# Substitutions in a nanobody against an Aquitalea GCN5-related N-acetyltransferase

The starting design was a nanobody whose CDR3 loop lay along the first strand of the target, a GCN5-related N-acetyltransferase from Aquitalea. Nothing was tested at the bench: all structures and binding outcomes here were computed.

Target sequence: MTIIIRPANYQDVPALTALTEEMGYPSDSQALSERLTMLLGSPDLHQLWVAEIEGEVAGWLHAFWRPLLESPAAVEIGGLAVGLRWRRRGAGRALVHVAERWARTKGATTVTLRAAIHRDEAPDFYQHQGYQLSPGQKTFRKQLGDTH

Starting binder: QVQLVESGGGLVQAGDSLRLSCAASGRTFSKYSMGWFRQALGKEREFVAVITGRDGRTYYTDSVKGRFTISRDNAKNTVYLQMNSLKPEDTAVYYCARGGLIFVYIDNGDGEYDYWGQGTQVTVSS

The predicted pose of the binder on its target:
Amino acid sequence: MTIIIRPANYQDVPALTALTEEMGYPSDSQALSERLTMLLGSPDLHQLWVAEIEGEVAGWLHAFWRPLLESPAAVEIGGLAVGLRWRRRGAGRALVHVAERWARTKGATTVTLRAAIHRDEAPDFYQHQGYQLSPGQKTFRKQLGDTH
Amino acid sequence: QVQLVESGGGLVQAGDSLRLSCAASGRTFSKYSMGWFRQALGKEREFVAVITGRDGRTYYTDSVKGRFTISRDNAKNTVYLQMNSLKPEDTAVYYCARGGLIFVYIDNGDGEYDYWGQGTQVTVSS
């Protein structure tokens, strides 16, 4: 079985919505389409790929160029989803491989990601691909948009 | 080492058909995905078609769907591109490339394709 990795397009919105909801991020297809439009509008900064298996969209990966002042620029994996029925068939590995290829074309020497602590399978998946666990970090957030 | 040799190019009229062949050297041809790419003068190389190794699935760029057919003959270690209803915009150098065993990555360049032929010219006059 061969996996096709290709850029995402607008015909993918229904599948992307379903896969994103399955991973725990509920969204309607219009909101997702608006976010997709932003990503596709900046291809130098963002890439979104889909994995097709047997003509169906089985997964997606978002990667973005992350320049920093204090360290060399890197590519970051912003999200990765593989449908439950397609797990363990290599779609996630194939998507990560293409992101790493894109990172090389950007001149990045590293690819990074952040996995939620409660996701038990993510560390093994990435470590088998040569990723090293780095020290933990704290995340702080502040809502900005509402003065009411 | 793998060598890929394309043949079958030439000058044809719009509406004509042409079949390109790509002979591959080496063992285990049947396991690898094989692709066709093309490069028009002054443009970047672009993906045309791919056929997978084990399951024989095909994928085409939109501009050639319904007109071009990729196929393979594993006994002859050969992949073909049947090009029907040719148009002047199909004019390009056509390259054969060997893709991966497990997945293929479609882009406008030499991403996951590790061996390339030297190309064969197809010219379609109006």

Numbering runs sequentially along each chain, without an antibody scheme. Binder Ile102, Val104 and Ile106 made backbone hydrogen bonds with target Ile3 and Ile5, as neighbouring strands do in a sheet. Phe103 and Tyr105 reached the adjacent target helix, while CDR2 touched target Thr2 and Glu54.

Each variant was compared with its parent, the best design up to that point. Below, residues belong to the binder unless labelled as the target's.

## Glycine 53 to tyrosine, aspartate 55 to glutamine, arginine 57 to asparagine

In CDR2, Gly53 grazed target Thr2, Asp55 grazed target Met1 and Thr2, and Arg57 rested against target Glu54. These substitutions were expected to lower affinity sharply. No reliable pose emerged. A bulky ring replacing glycine may have crowded the loop, but no substitution was isolated.

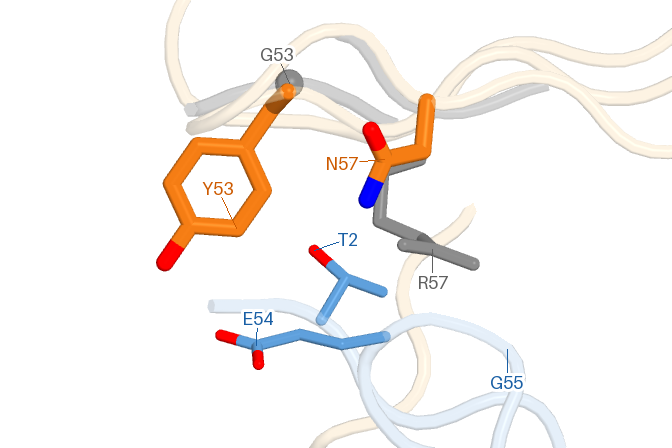
Arginine 57 to asparagine and glycine 53 to tyrosine, overlaid on the parent's pose near target Thr2 and Glu54 (old side chains gray, new orange, target blue). Dashes in these pictures mark polar contacts in a single prediction; a bond that most other predictions lack is treated as absent in the text.

## Isoleucine 102 to asparagine, phenylalanine 103 to valine, glycine 109 to aspartate

In CDR3, Ile102 bonded through its backbone to target Ile3, Phe103 covered target Ile3, Ile5, Ala94 and His97, and Gly109 had no lasting contact. This variant improved predicted binding and became the parent.

Asn102 kept the backbone bond, and the smaller Val103 still met target Ile3 and Ala94. Tyr105 gained target His97, while Asp109 and Asp107 formed salt bridges with target Arg101. That charge pairing plausibly helped, although credit could not be divided.

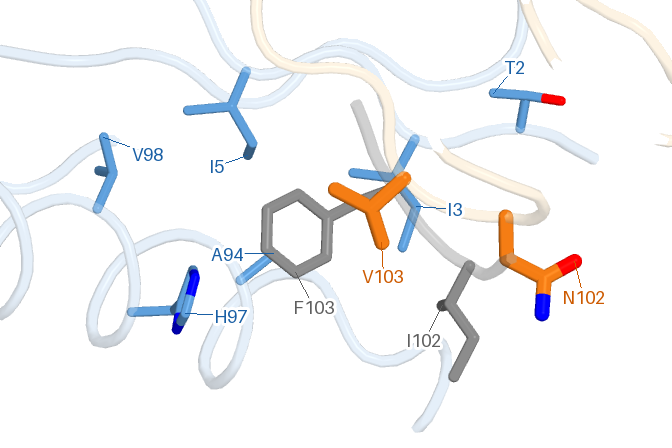
Phenylalanine 103 to valine and isoleucine 102 to asparagine, with target Ile3, Ile5, Ala94 and His97.

## Arginine 57 to methionine, tyrosine 105 to methionine

Arg57 now only brushed target Glu54 and Gly55, whereas Tyr105 lay against target Ile5, His97, Val98 and Arg101. Set against the parent, modelled binding was far inferior, with no dependable pose. Flexible methionine may have been a poor substitute for a flat ring between strand and helix.

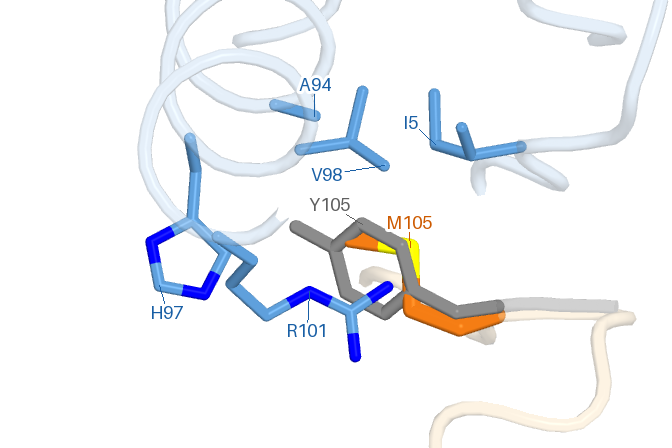
Tyrosine 105 to methionine, with target Ile5, His97, Val98 and Arg101.

## Glycine 53 to proline, aspartate 110 to proline

Neither Gly53 in CDR2 nor Asp110 in CDR3 held a steady target contact in this parent. The prolines were expected to raise affinity, and both were carried forward.

Pro53 lightly touched target Thr2, Pro110 had no steady partner, and Ile106 gained target Arg6. Proline restricts the backbone, so stiffer loops were a possible explanation.

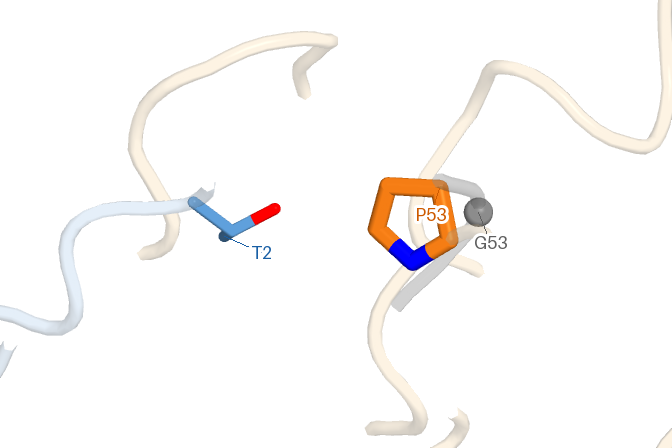
Glycine 53 to proline, with target Thr2.

## Tyrosine 59 to phenylalanine, isoleucine 106 to valine

Tyr59 in CDR2 leaned on target Ile4 and hydrogen-bonded to target Glu52. Ile106 touched target Ile4 and Arg6, its backbone bonded to target Ile5. The variant reduced predicted binding, so the parent stayed.

Phe59 lacked the hydroxyl for the Glu52 bond, and Val106 no longer reached target Ile4. In this parent, those losses perhaps outweighed a new salt bridge from Arg57 to target Glu52.

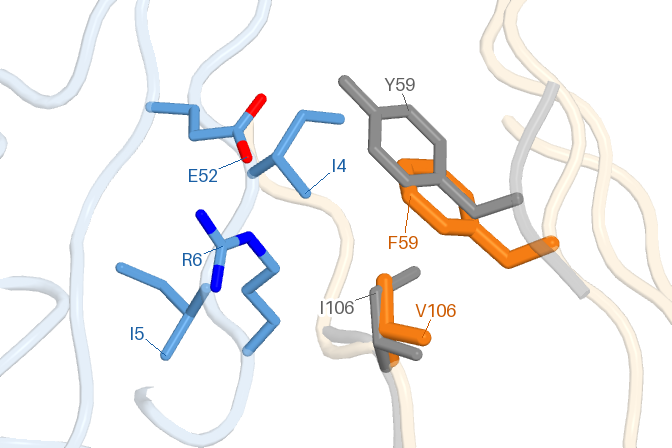
Isoleucine 106 to valine and tyrosine 59 to phenylalanine, with target Ile4, Arg6 and Glu52.

## Arginine 57 to isoleucine, tyrosine 59 to phenylalanine, isoleucine 106 to lysine, glutamate 112 to proline

Arg57 skimmed target Glu54 and Gly55, and Tyr59 and Ile106 shared target Ile4. Glu112 in CDR3 hydrogen-bonded to target His97 and paired with target Arg101. Computed binding was much weaker than the parent's, and no pose was convincing. Lysine near target Arg6 and the loss of an acid beside target Arg101 could both have been unfavorable.

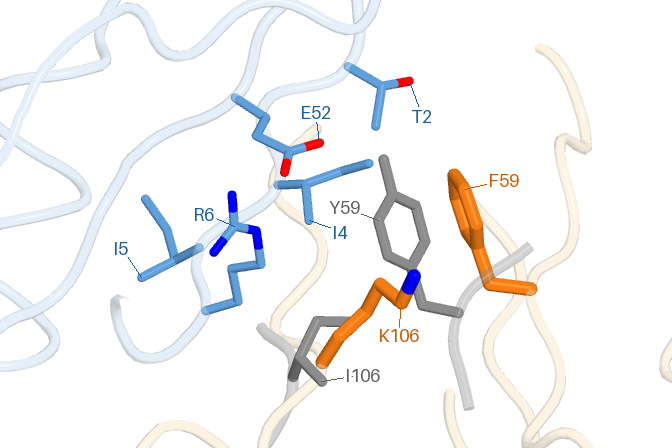
Isoleucine 106 to lysine and tyrosine 59 to phenylalanine, with target Ile4, Arg6 and Glu52.

## Threonine 52 to serine, valine 104 to alanine, aspartate 109 to proline

Thr52 in CDR2 touched target Thr2, Val104 sat against target Thr2 and Ile4 within the strand pairing, and Asp109 bridged to target Arg101. These substitutions were expected to lower affinity greatly, and the binder could not be placed reliably. Losing a salt bridge and a strand-favoring valine probably contributed.

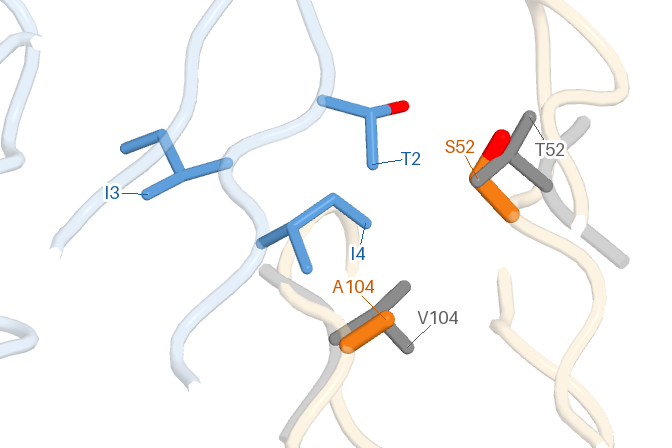
Valine 104 to alanine and threonine 52 to serine, with target Thr2, Ile3 and Ile4.

## Arginine 57 to lysine, tyrosine 105 to asparagine, aspartate 109 to glycine

Arg57 lay at the periphery, Tyr105 covered target Ile5, His97 and Val98, and Asp109 paired with target Arg101. The variant reduced predicted binding severely, leaving the pose uncertain. Lysine conserved the charge at 57, so suspicion fell more on the lost ring and acid.

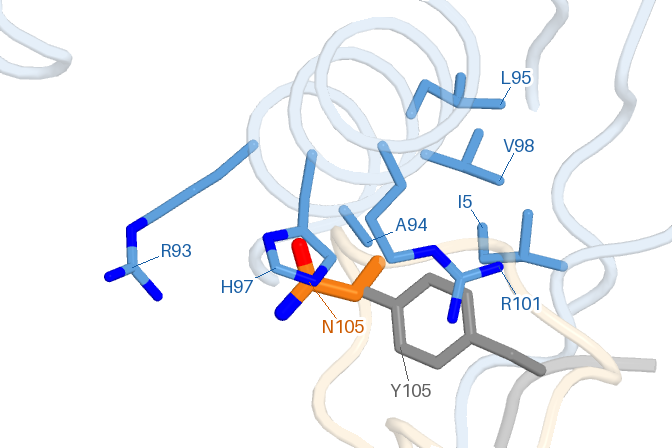
Tyrosine 105 to asparagine, overlaid on the parent's pose near target Ile5, His97 and Val98.

## Arginine 57 to asparagine, valine 104 to methionine, tyrosine 105 to glutamine

Arg57 made only glancing contacts, while Val104 bonded to the backbone of target Ile3 and Ile5, and Tyr105 spanned target Ile5, His97 and Val98. Against the parent, modelled binding was far poorer, without a credible pose. Two flexible side chains may have loosened the centre of the paired strand.

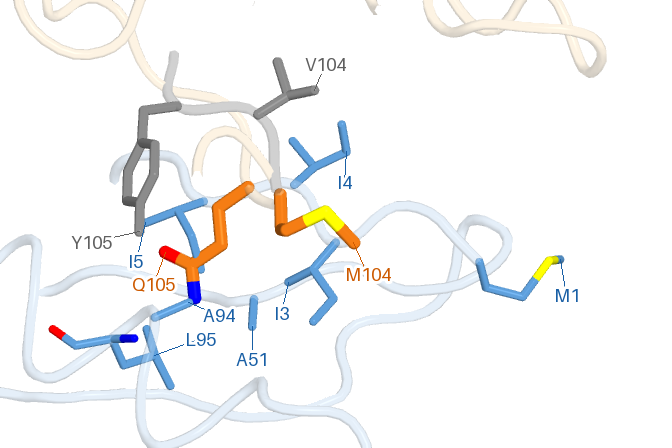
Valine 104 to methionine and tyrosine 105 to glutamine, overlaid on the parent's pose near target Ile3, Ile4 and Ile5.

## Serine 33 to alanine, glycine 99 to histidine

Ser33 in CDR1 and Gly99 in CDR3 had no persistent contact with the target. The pair was expected to raise affinity and was retained. Neither new residue engaged the target, and Glu112 lost its packing against target His97, so the contacts did not explain the gain.

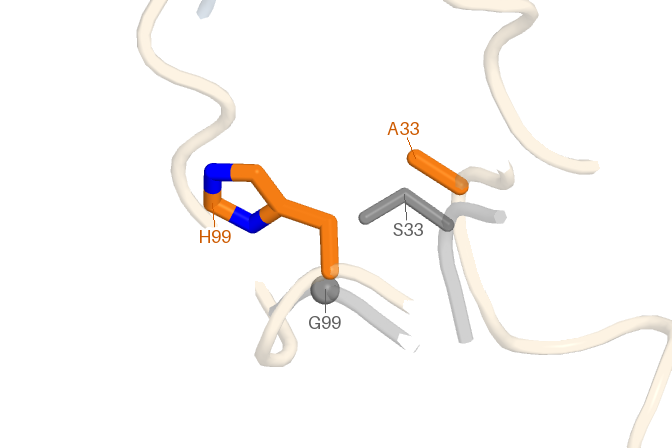
Serine 33 to alanine and glycine 99 to histidine, with no target residue close enough to draw.

## Proline 53 to leucine, tyrosine 59 to tryptophan, isoleucine 106 to phenylalanine

Pro53 grazed target Thr2, Tyr59 met target Ile4 and Glu52, and Ile106 met target Ile4 and Arg6. This variant reduced predicted binding greatly.

Leu53 and Phe106 kept their predecessors' contacts, but Trp59 merely brushed target Pro7. Val104 lost target Ile4, although Arg57 gained it. The larger side chains may have fitted poorly over the strand.

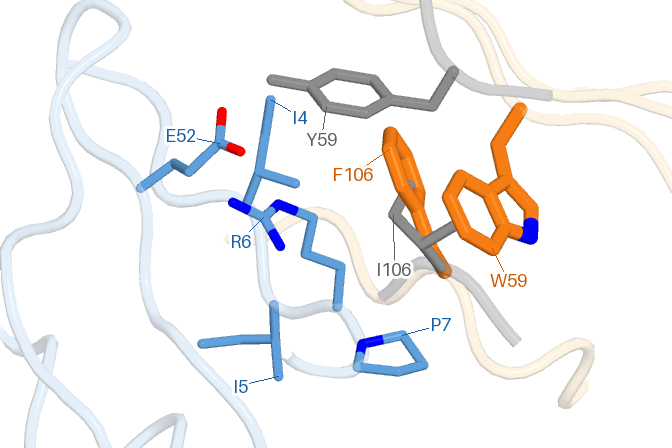
Isoleucine 106 to phenylalanine and tyrosine 59 to tryptophan, with target Ile4, Arg6, Pro7 and Glu52.

## Aspartate 55 to glycine, tyrosine 59 to phenylalanine, isoleucine 106 to valine, asparagine 108 to glycine

Asp55 in CDR2 and Asn108 in CDR3 had no steady partners, while Tyr59 and Ile106 held the contacts just described. Computed binding was superior to the parent's, and all four substitutions were carried forward.

Again the hydrogen bond to target Glu52 disappeared and Val106 lost target Ile4, as did Val104. Arg57 gained that residue, despite approaching the like-charged target Arg6. Tyr105 left target Arg101 and hydrogen-bonded to the backbone of target Ala94. Phe59 and Val106 had fared worse earlier, so their effect apparently depended on context, perhaps the new glycines or Ala33 and His99.

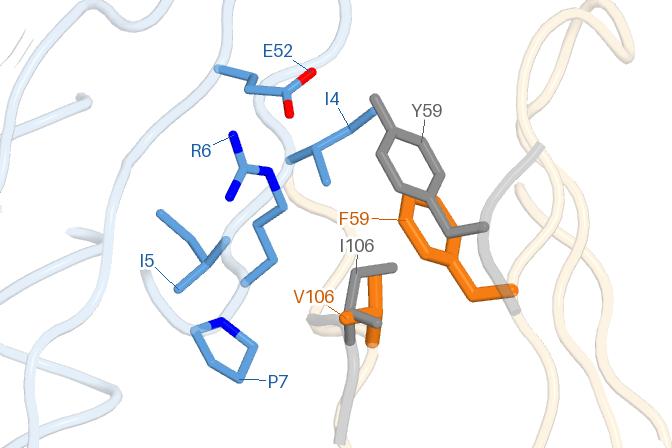
Isoleucine 106 to valine and tyrosine 59 to phenylalanine, with target Ile4, Arg6 and Glu52.

## Threonine 52 to tryptophan, tyrosine 105 to arginine

Thr52 now rested on target Ile4, and Tyr105 nestled among target Ile5, Ala94, His97 and Val98. These substitutions were expected to lower affinity steeply, and no trustworthy pose resulted. Arginine probably suited this largely nonpolar patch near target Arg101 badly, and tryptophan may have been too bulky.

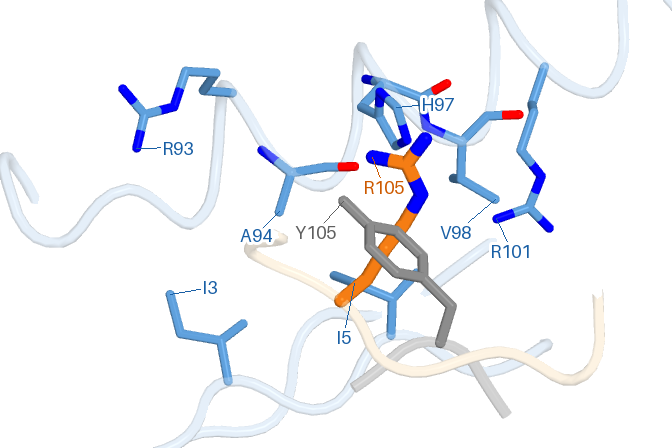
Tyrosine 105 to arginine, overlaid on the parent's pose near target Ile5, Ala94, Val98 and Arg101.

## Valine 104 to threonine, tyrosine 105 to asparagine, aspartate 107 to serine

Val104 paired with the target strand, Tyr105 reached the helix, and Asp107 bridged to target Arg101. The variant cut predicted binding drastically, with no settled pose. Threonine preserved valine's shape, but added polarity, a missing ring and a lost charge could each have mattered.

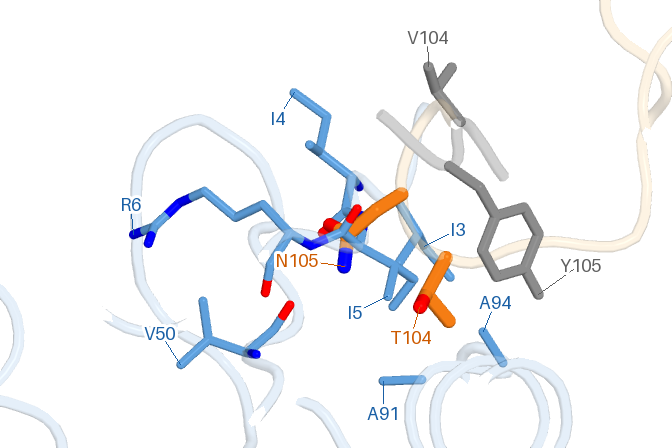
Tyrosine 105 to asparagine and valine 104 to threonine, overlaid on the parent's pose near target Ile3, Ile5 and Ala94.

## Threonine 52 to alanine, proline 53 to arginine

Thr52 contacted target Ile4, and Pro53 skimmed target Thr2. Beside the parent, modelled binding was far inferior.

Ala52 had no steady contact, Arg53 hydrogen-bonded to target Thr2, and Phe59 gained target Arg6. These additions seemingly could not repay the loss of threonine's packing or proline's rigidity.

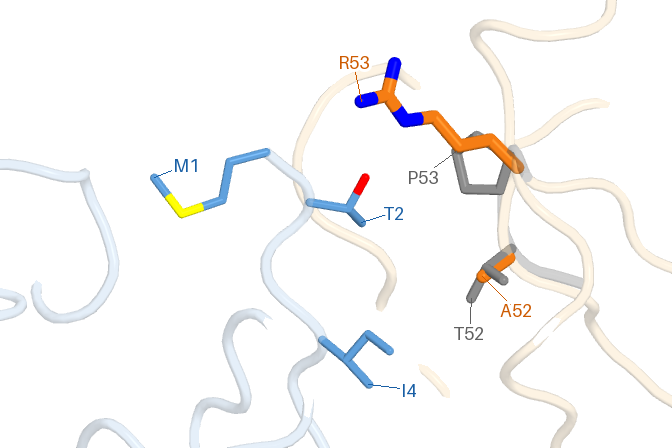
Proline 53 to arginine and threonine 52 to alanine, with target Thr2 and Ile4.

## Threonine 52 to aspartate, tyrosine 105 to leucine, valine 106 to isoleucine

Thr52 touched target Ile4, Tyr105 hydrogen-bonded to the backbone of target Ala94, and Val106 lay against target Arg6. The substitutions were expected to lower affinity heavily, and the pose was unresolved. Isoleucine had served at 106 before, so likelier causes were a charge beside target Ile4 and leucine's lack of a ring and hydroxyl.

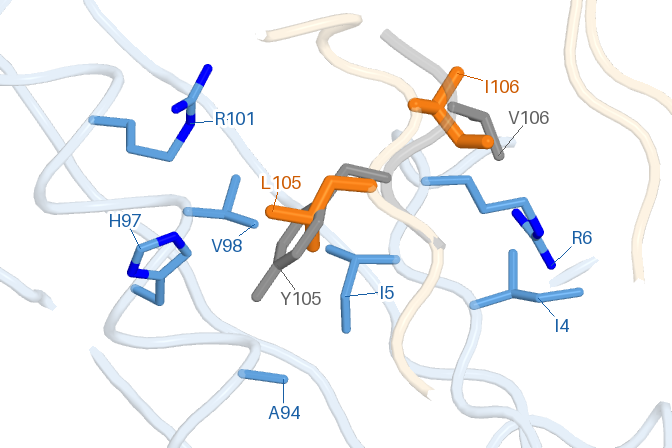
Tyrosine 105 to leucine and valine 106 to isoleucine, with target Ile5, Arg6, Ala94 and Val98.

## The final design and the target's preferences

The best design was the variant that introduced Gly55, Phe59, Val106 and Gly108. It inherited Ala33, Pro53, His99, Asn102, Val103, Asp109 and Pro110. Its interface was modelled with confidence, and its predicted binding far surpassed the starting design's.

Final binder: QVQLVESGGGLVQAGDSLRLSCAASGRTFSKYAMGWFRQALGKEREFVAVITPRGGRTFYTDSVKGRFTISRDNAKNTVYLQMNSLKPEDTAVYYCARHGLNVVYVDGDPGEYDYWGQGTQVTVSS

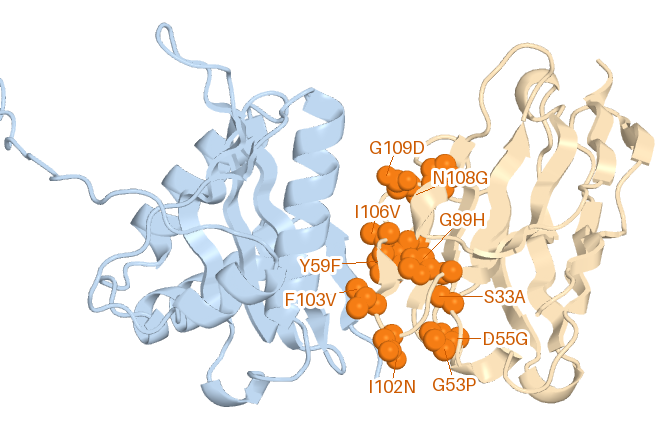
The final complex, target pale blue and binder pale orange, with side chains that differ from the start as orange spheres.

The predictions favored a CDR3 strand whose backbone at 102, 104 and 106 paired with target Ile3 and Ile5, with valine at 104 and compact nonpolar side chains at 103 and 106. They favored tyrosine at 105, between target strand and helix, and acids at 107, 109 and 112 around target Arg101. In CDR2, they favored Thr52, Arg57 and Phe59 over target Ile4, with Arg57 also pairing with target Glu52.

The changes to avoid were replacing Thr52, Arg57, Val104 or Tyr105, removing those acids, and adding bulk at 53, 59 or 106. Each accompanied large predicted losses, although always alongside other substitutions, so their individual costs remained inferences.